The starting design is an antibody Fv modelled against a Bacillota STAS protein (sulfate transporter/antisigma-factor antagonist), possibly a single domain of it. All structures and binding outcomes here are predictions, with no experimental measurements behind them.

Target sequence: MLNIKTERQKGKISFSLSGQFDMGTADILEDAVENEDLTGVQSIAFVLSKLEFIDSTGIGELIKYYRKFAGQGITMELINENPEIEEVLELIGVREIMAEN

Starting design: VH: DVQLQESGPSLVKPSQTLSLTCSVTGDSVSRKLWSWIRKFPGNRLEYMGYVYYNGRTYYNPSLKSRISITRDTSKNQYYLDLNSVTTEDTATYYCANGGLQYWGQGTLVTVSA VL: DIVLTQSPATLSVTPGNSVSLSCRASQSVLILLHWYQQKSHESPRLLIKAASTRASGIPSRFSGSGSGTDFTLSINSVETEDFGMYFCQQMASPPLTFGGGTKLEIK

The predicted pose of the binder on its target:
């Protein structure tokens, strides 16, 4: 089960993810993102600190969003304090992918 | 920029332990994920394993009983120990960061009587 | 284990021509496939991340495409410095595995 808390500030949207982010739950994030009007949005953050699990599908979704938002001029960042999730991000090189244009 | 450099013996006898050092500059082994990879004669690459900054490790199941990856944060180094080697462990050994973006130059280790 | 099959094993090309190198996975790796170049007496160099993102400093003549099980590395107008080995690697499922490589050589 994936739960998403969405917060908006001027020019910024944050999606805080908790639970399981995988093939069975990826569409939950898709719906949450599609429900937001991106007009005037300059940055988007995904907060992963409360995720219990992420697999290759969840990783692929994060990279897909990075590529989409970069094409729209929207900065994307991943905020994470969970070392088990960060280990997966580092093994795959997700942060290096997001640091490049 | 991150730089990695392997060091250790170039010749190891069968049944001994192969021990290699990776010296890291431009980043800290007390952070992030650090890997070992090897390339056999014939251009076959094998991902051996990693150590994560919090001490967690991953080892390729083909090596799990023989491999140990450790680190020394005071020297900014991490290490490969491969026990009970045979001639089939002859390979060029590389250290690399977690995303395999930065690689050492590689060191050839020959296992021979 | 996910097996990555690269083809052809050797590809001979005249500089200035374009080539495509294939990597096929035994099961879906989604987009989590990387490409590396390795020249003689050098370490591997990351070229393409996650199927299609060029790594820093990689010339625009290199491009990657594909998802699932079928991936392609394309080199437009091959230059003399491009000759060497090319490897794909999957990051979708442990153990992390590499393809057997394609040797790009001068015709």
């Amino acid at each position: 089960m994936l739960n998403i808390k969405t917060e908006r500030q001027k020019g910024k949207i944050s999606f805080s993810l908790s639970g399981q982010f995988d093939m069975g739950t990826a569409d939950i994030l898709e719906d949450a993102v599609e429900n937001e009007d991106l007009t005037g949005v300059q940055s988007i953050a995904f907060v992963l600190s409360k995720l219990e699990f992420i697999d290759s599908t969840g990783i692929g979704e994060l990279i897909k969003y990075y590529r989409k938002f970069a094409g729209q001029g929207i900065t994307m960042e991943l905020i994470n304090e969970n070392p088990e999730i960060e280990e997966v991000l580092e093994l795959i090189g997700v942060r290096e992918i997001m640091a490049e244009n | 920029d991150v730089q990695l450099q392997e060091s250790g013996p170039s010749l190891v006898k069968p049944s001994q332990t192969l021990s290699l050092t990776c010296s890291v500059t431009g980043d800290s082994v007390s952070r992030k994920l650090w890997s070992w990879i090897r390339k056999f004669p014939g251009n076959r690459l094998e991902y051996m394993g990693y150590v994560y900054y919090n001490g967690r490790t991953y080892y390729n199941p083909s090596l799990k009983s023989r491999i140990s990856i450790t680190r020394d944060t005071s020297k900014n180094q991490y290490y490969l120990d491969l026990n009970s080697v045979t001639t089939e462990d002859t390979a060029t050994y590389y250290c690399a960061n977690g995303g395999l973006q930065y690689w050492g130059q590689g060191t050839l280790v020959t296992v021979s009587a | 284990d996910i097996v990555l099959t690269q083809s052809p094993a050797t590809l001979s090309v005249t500089p200035g021509n374009s080539v495509s190198l294939s990597c096929r996975a035994s099961q879906s790796v989604l987009i989590l496939l990387h490409w590396y170049q390795q020249k003689s007496h050098e370490s591997p160099r990351l070229l393409i991340k996650a199927a299609s993102t060029r790594a820093s400093g990689i010339p625009s003549r290199f491009s990657g495409s594909g998802s699932g099980t079928d991936f392609t590395l394309s080199i437009n107008s091959v230059e003399t410095e491009d000759f060497g080995m090319y490897f794909c690697q999957q990051m979708a499922s442990p153990p992390l595995t590499f393809g057997g490589g394609t040797k790009l050589e001068i015709k």

Numbering runs sequentially along each chain rather than following an antibody scheme. Binder residues carry VH or VL, and all others belong to the target.

The Fv sits on a mostly helical surface. VH gathers around E87, E90 and L91: VH Y50 hydrogen-bonds to E87, VH R56 forms a salt bridge with it, and the backbones of VH L33 and VH G99 bond to E90. VL L30, VL I31 and VL L32 lie along the stretch from S56 to I63, while CDR-L2 hydrogen-bonds to R67.

## Design 1

Is predicted binding weaker or stronger with VH R56→K + VH G98→W + VL M91→W? Much weaker, and the Fv has no reliable placement. In the start, VH G98 grazes E90 and L91, and VL M91 rests against I92. Tryptophans may be too large for these spots, and lysine may not reproduce the arginine's salt bridge to E87. The starting design stays.

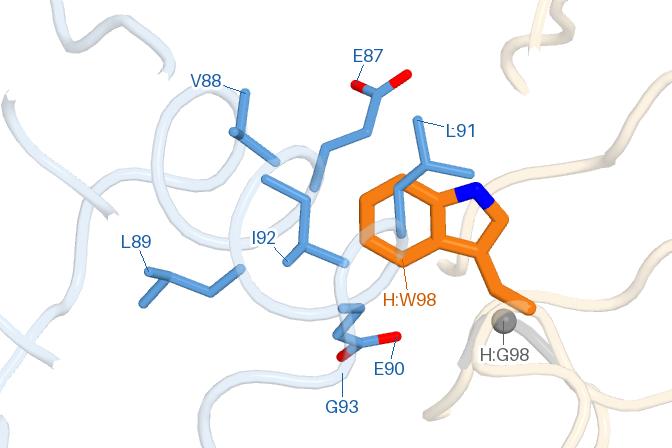
VH G98→W, laid onto the starting pose near E90, L91 and I92, with the old side chain gray, the new one orange and target residues blue. In every panel, a dashed line is a polar contact in that particular model; the discussion ignores those that don't recur across predictions.

## Design 2

Is VH Y50→H + VH G99→V + VL H34→M predicted to strengthen or weaken binding? To weaken it greatly. The model cannot place this variant with confidence, so its contacts are unknown. The swaps alter the tyrosine that bonds to E87, the glycine that meets E90 backbone to backbone, and a histidine skimming I92. Valine may be awkward at so close an approach. None is kept.

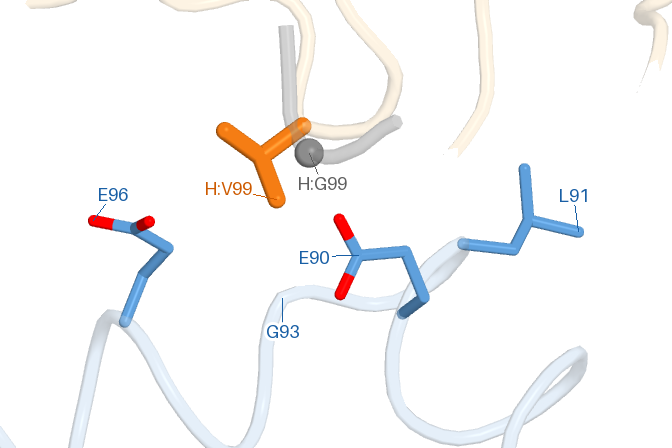
VH G99→V near E90, L91, G93 and E96.

## Design 3

Could VH L33→V + VL L30→Y + VL A92→E cost the binder some of its predicted grip? Yes, a great deal, and no dependable pose emerges. VH L33 normally lies against E90 and L91, which a shorter valine may struggle to reach. The VL swaps put a large ring and a charge near S56. Any of these could be responsible, and all are dropped.

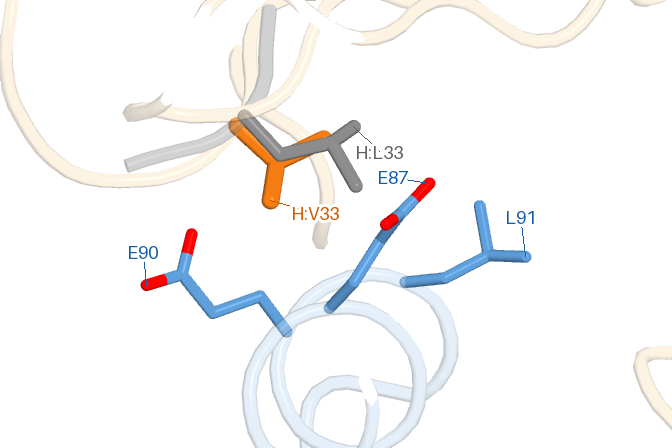
VH L33→V, laid onto the starting pose beside E87, E90 and L91.

## Design 4

Does the VH Y52→H + VL L32→F variant lose predicted affinity? Yes, heavily, and its position on the target is uncertain. VH Y52 originally leans on E87 and E90 and bonds to the E87 backbone, while VL L32 fits against S56 and I59. Histidine offers less surface and phenylalanine needs more room, but the cause is unresolved. The start remains the best design so far.

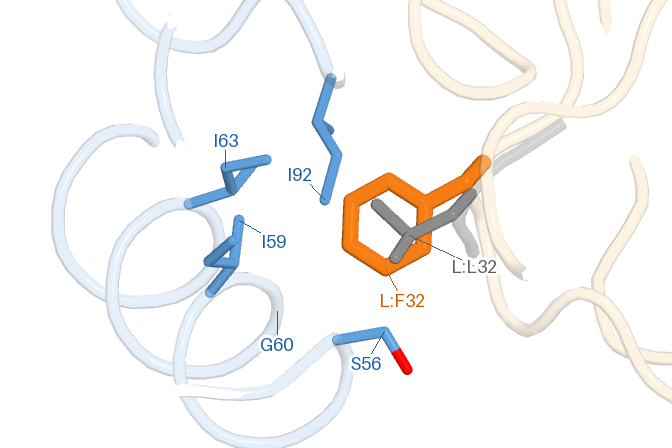
VL L32→F among S56, I59, G60, I63 and I92.

## Design 5

Weaker or stronger, in the model, with VH Y52→F + VH Q101→S + VL M91→A? Stronger. VH F52 gives up the hydroxyl and its hydrogen bond but spreads its ring over P83, E86 and E87. VH S101 hydrogen-bonds to E96, which the glutamine hardly reached, and the unchanged VH N97 now does so too. VL A91 still touches I92. The smaller side chains may let the Fv settle closer, though the credit cannot be divided. All three swaps carry forward.

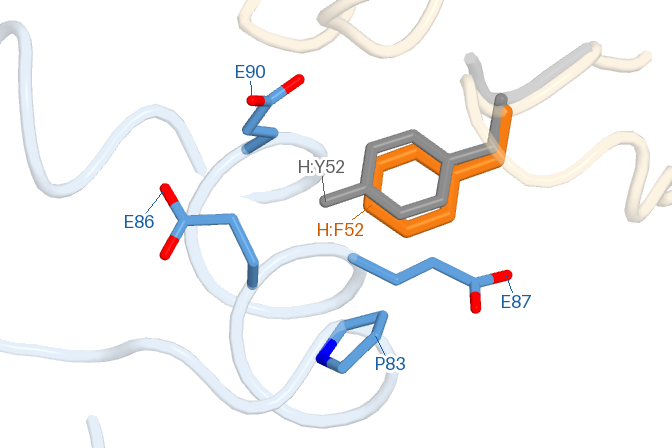
VH Y52→F beside P83, E86, E87 and E90.

## Design 6

Is VH N54→T + VL S52→E + VL T53→S expected to strengthen or weaken binding? To strengthen it. VL E52 replaces a hydrogen bond to R67 with a salt bridge and lies along the arginine, while VL S53 keeps its own bond there. VH T54 rests on P83, which asparagine only brushed. Charge pairing and a little more nonpolar contact plausibly both help, and this becomes the best design so far.

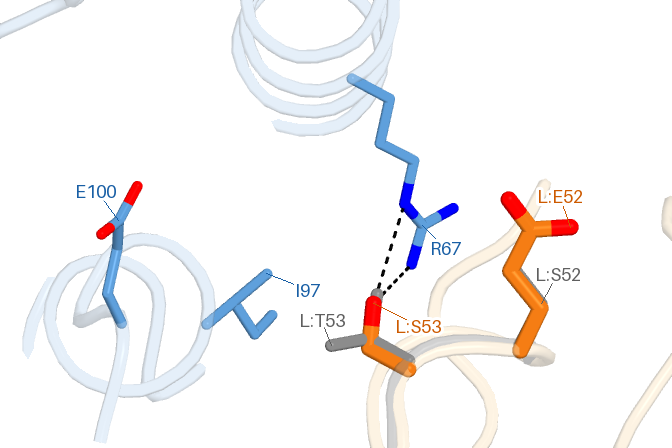
VL S52→E and VL T53→S near R67, I97 and E100.

## Design 7

Could VH K32→H + VH F52→K + VH R56→Y loosen the modelled grip? Yes, it loosens. VH K52 forms a salt bridge with E87 but abandons P83 and E86, and VH Y56 loses the arginine's hold on E87. VH H32 still touches E90, yet the backbone bond from VH G99 disappears. Moving the positive charge apparently fails to repay these losses, so design 6 stands.

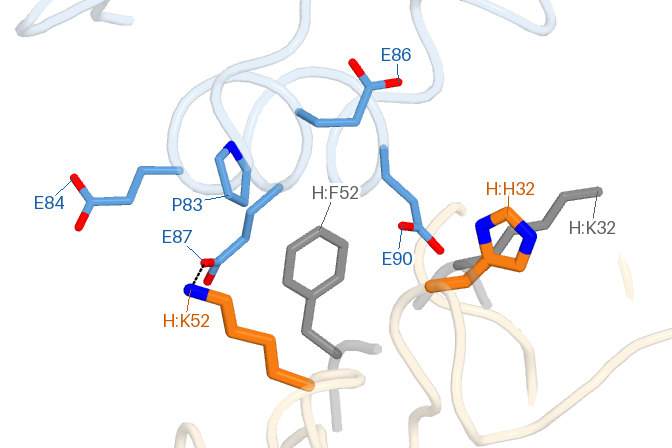
VH F52→K and VH K32→H near P83, E86, E87 and E90.

## Design 8

Does VH K32→E + VL I31→Y + VL L32→N lower the computed affinity? Yes, sharply. VH E32 puts a negative charge beside E90, where repulsion is likely. VL Y31 leaves G60 and I63 and only grazes R67. The polar VL N32 scarcely reaches S56, I59 and I92, which leucine covered, and VL H34 loses a bond to the I92 backbone. Both chains seem to suffer, and the swaps are discarded.

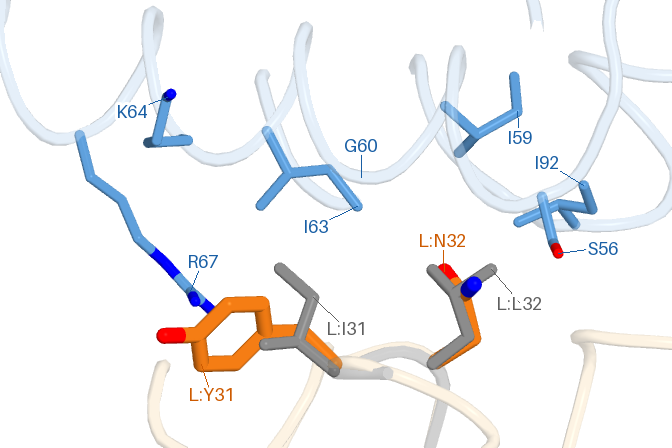
VL I31→Y and VL L32→N near I59, G60, I63, R67 and I92.

## Design 9

With VH K32→Y + VH Y53→V + VH G98→A, is predicted binding weaker or stronger? Far weaker. VH Y32 keeps contact with E90, VH V53 stays marginal, and VH A98 gains contact with L91. The losses show up nearby: VH L33 slips from L91 toward E87, and VH Y50 lets go of E87. Even an added methyl may displace neighbours, though no swap is isolated. Design 6 stays.

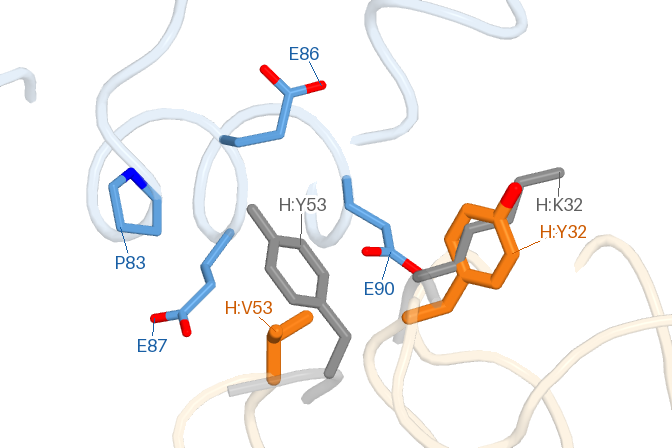
VH K32→Y and VH Y53→V near P83, E86, E87 and E90.

## Design 10

Is VH K32→Y + VL A92→L predicted to strengthen or weaken binding? To weaken it. VL L92 makes fuller contact with S56 than alanine does, but CDR-L1 loses contacts with T57, I59 and G60, perhaps nudged aside by the extra bulk. VH Y32 touches E90 without the lysine's favorable charge. Neither swap is kept.

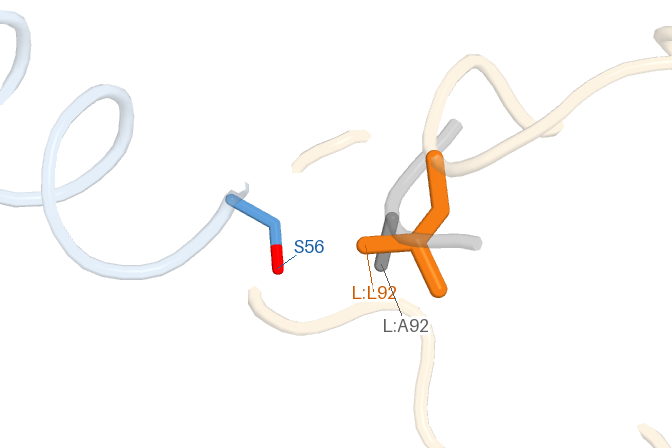
VL A92→L next to S56.

## Design 11

Could VH K32→N + VL S53→W cost some predicted grip? Yes, it slackens. The tryptophan spreads over Y66, R67 and I97 and bonds to the I97 backbone, while VH N32 stays against E90. However, the hydrogen bonds from VL S53 and VL A50 to R67 vanish, as does that from VH G99 to E90. The added surface seems not to make up for them, and design 6 holds.

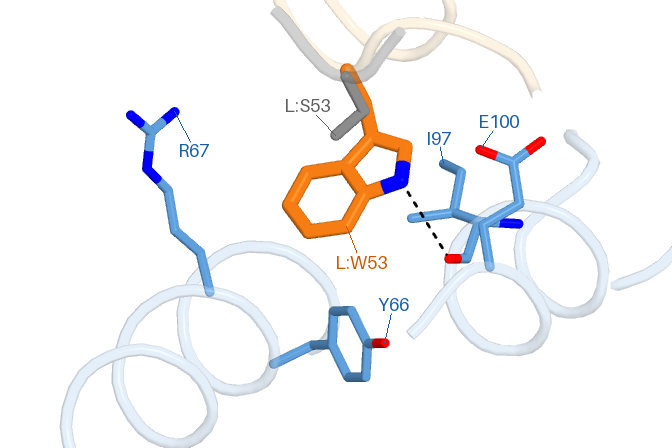
VL S53→W beside Y66, R67, I97 and E100.

## Design 12

Does the VH R56→S + VH G99→T variant lose affinity in the model? Yes, it does. Serine reduces the E87 salt bridge to a hydrogen bond. VH T99 touches G93 and bonds to E96, but the backbone bonds to E90 from this position and VH L33 are gone, along with the VH N97 bond to E96. A branched side chain may keep CDR-H3 from approaching as glycine does. Both swaps are set aside.

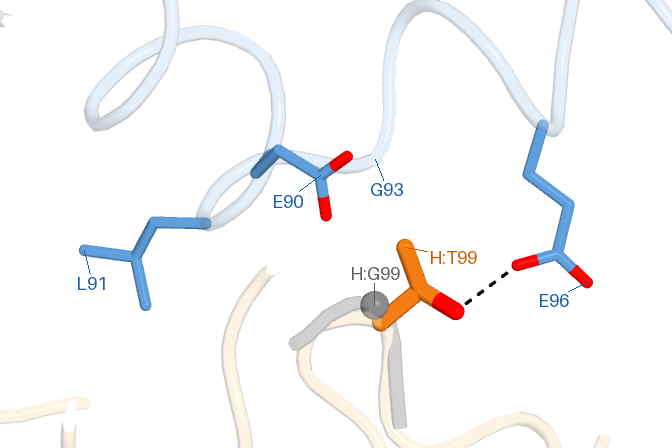
VH G99→T near E90, L91, G93 and E96.

## Design 13

Weaker or stronger, by prediction, with VH K32→Y + VH Y50→Q + VH Y53→R? Much weaker, although VH R53 turns a marginal position into salt bridges with E86 and E90. VH Q50 loses E87 and hardly meets L91, VH Y32 drifts off the target, and VH L33 loses both L91 and its bond to E90. New charge pairs appear unable to replace this central packing. Design 6 remains the best so far.

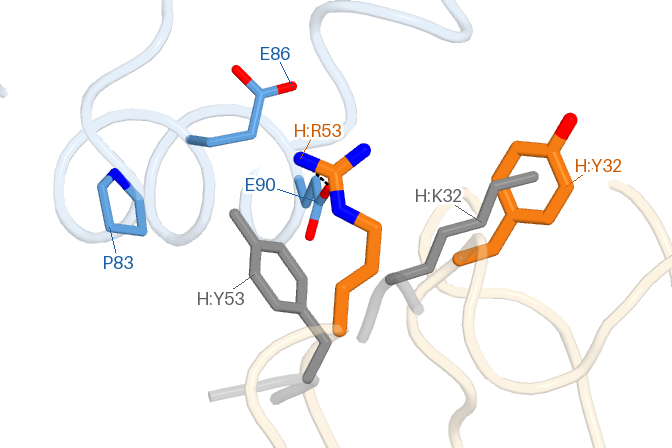
VH Y53→R and VH K32→Y near P83, E86 and E90.

## Design 14

Is VL L30→G + VL P94→L expected to strengthen or weaken binding? To strengthen it. VL L94 reaches L91, where proline made no lasting contact, adding a leucine to an already hydrophobic cluster. VL G30 surrenders the contacts with S56 and T57, while VL I31 extends to K64. Better burial of L91 and a freer CDR-L1 are both plausible explanations. The pair carries forward.

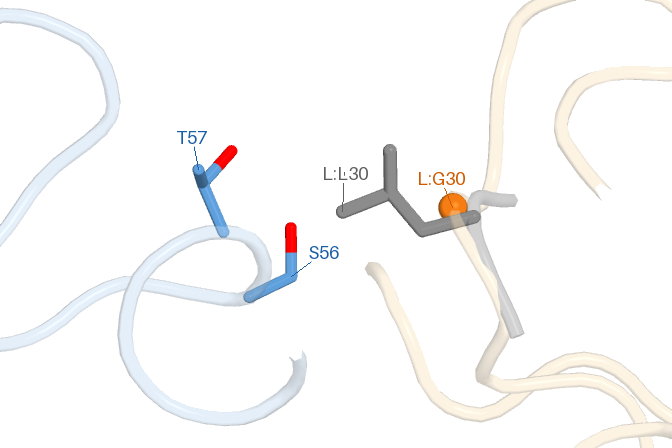
VL L30→G beside S56 and T57.

## Design 15

Could VH Y53→Q + VH G98→E + VL L32→F loosen the predicted grip? Yes, it slips. VH E98 brings a negative charge close to E90 and E96, a likely penalty, while VH Q53 only skims E86. VL F32 adds G60 and I63 to the leucine's contacts, but VL I31 loses K64 and VL A50 loses I63, suggesting crowding. These swaps are not kept.

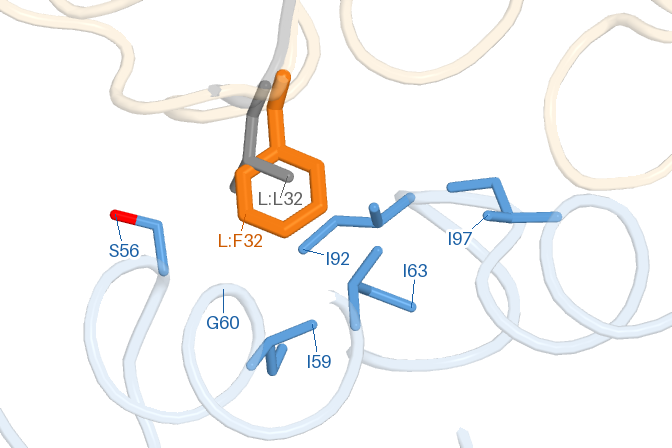
VL L32→F among S56, I59, G60, I63 and I92.

## What the predictions favor

Design 14 is the best overall, with a confidently modelled interface and predicted binding far better than the start's. It carries VH Y52→F + VH N54→T + VH Q101→S + VL L30→G + VL S52→E + VL T53→S + VL M91→A + VL P94→L.

Final design: VH: DVQLQESGPSLVKPSQTLSLTCSVTGDSVSRKLWSWIRKFPGNRLEYMGYVFYTGRTYYNPSLKSRISITRDTSKNQYYLDLNSVTTEDTATYYCANGGLSYWGQGTLVTVSA VL: DIVLTQSPATLSVTPGNSVSLSCRASQSVGILLHWYQQKSHESPRLLIKAAESRASGIPSRFSGSGSGTDFTLSINSVETEDFGMYFCQQAASLPLTFGGGTKLEIK

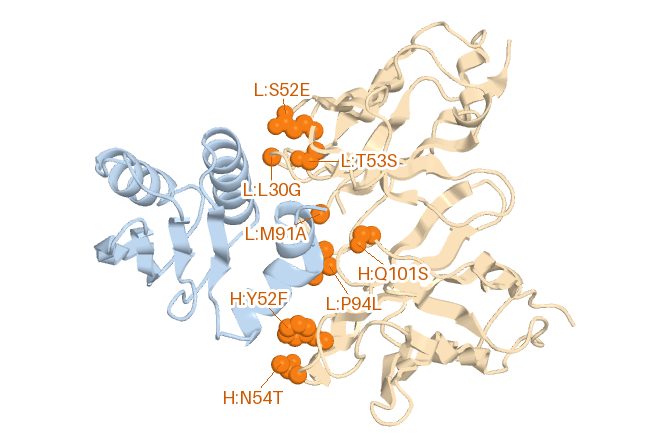
The final complex, with the target pale blue, the binder pale orange and side chains that differ from the start as orange spheres.

Because every swap comes in a group, preferences at single positions are inferences. The predictions favor hydrophobic cover for L91 from VH L33, VH Y50, VL L94 and VL L96, and aliphatic side chains at VL I31 and VL L32 for I59, I63 and I92. Near P83, they favor VH F52 and VH T54.

Around these patches, they favor matched polar partners: VH Y50 and VH R56 for E87, VH K32 beside E90, VH N97 and VH S101 for E96, and VL E52 and VL S53 for R67. Side chains are best kept small at VL A91 and VL A92 and absent at VH G98 and VH G99, preserving the backbone approach to E90.

The changes to avoid are acidic residues near E90 and E96, a polar replacement for VL L32, and bulk that gains contacts of its own while dislodging its neighbours.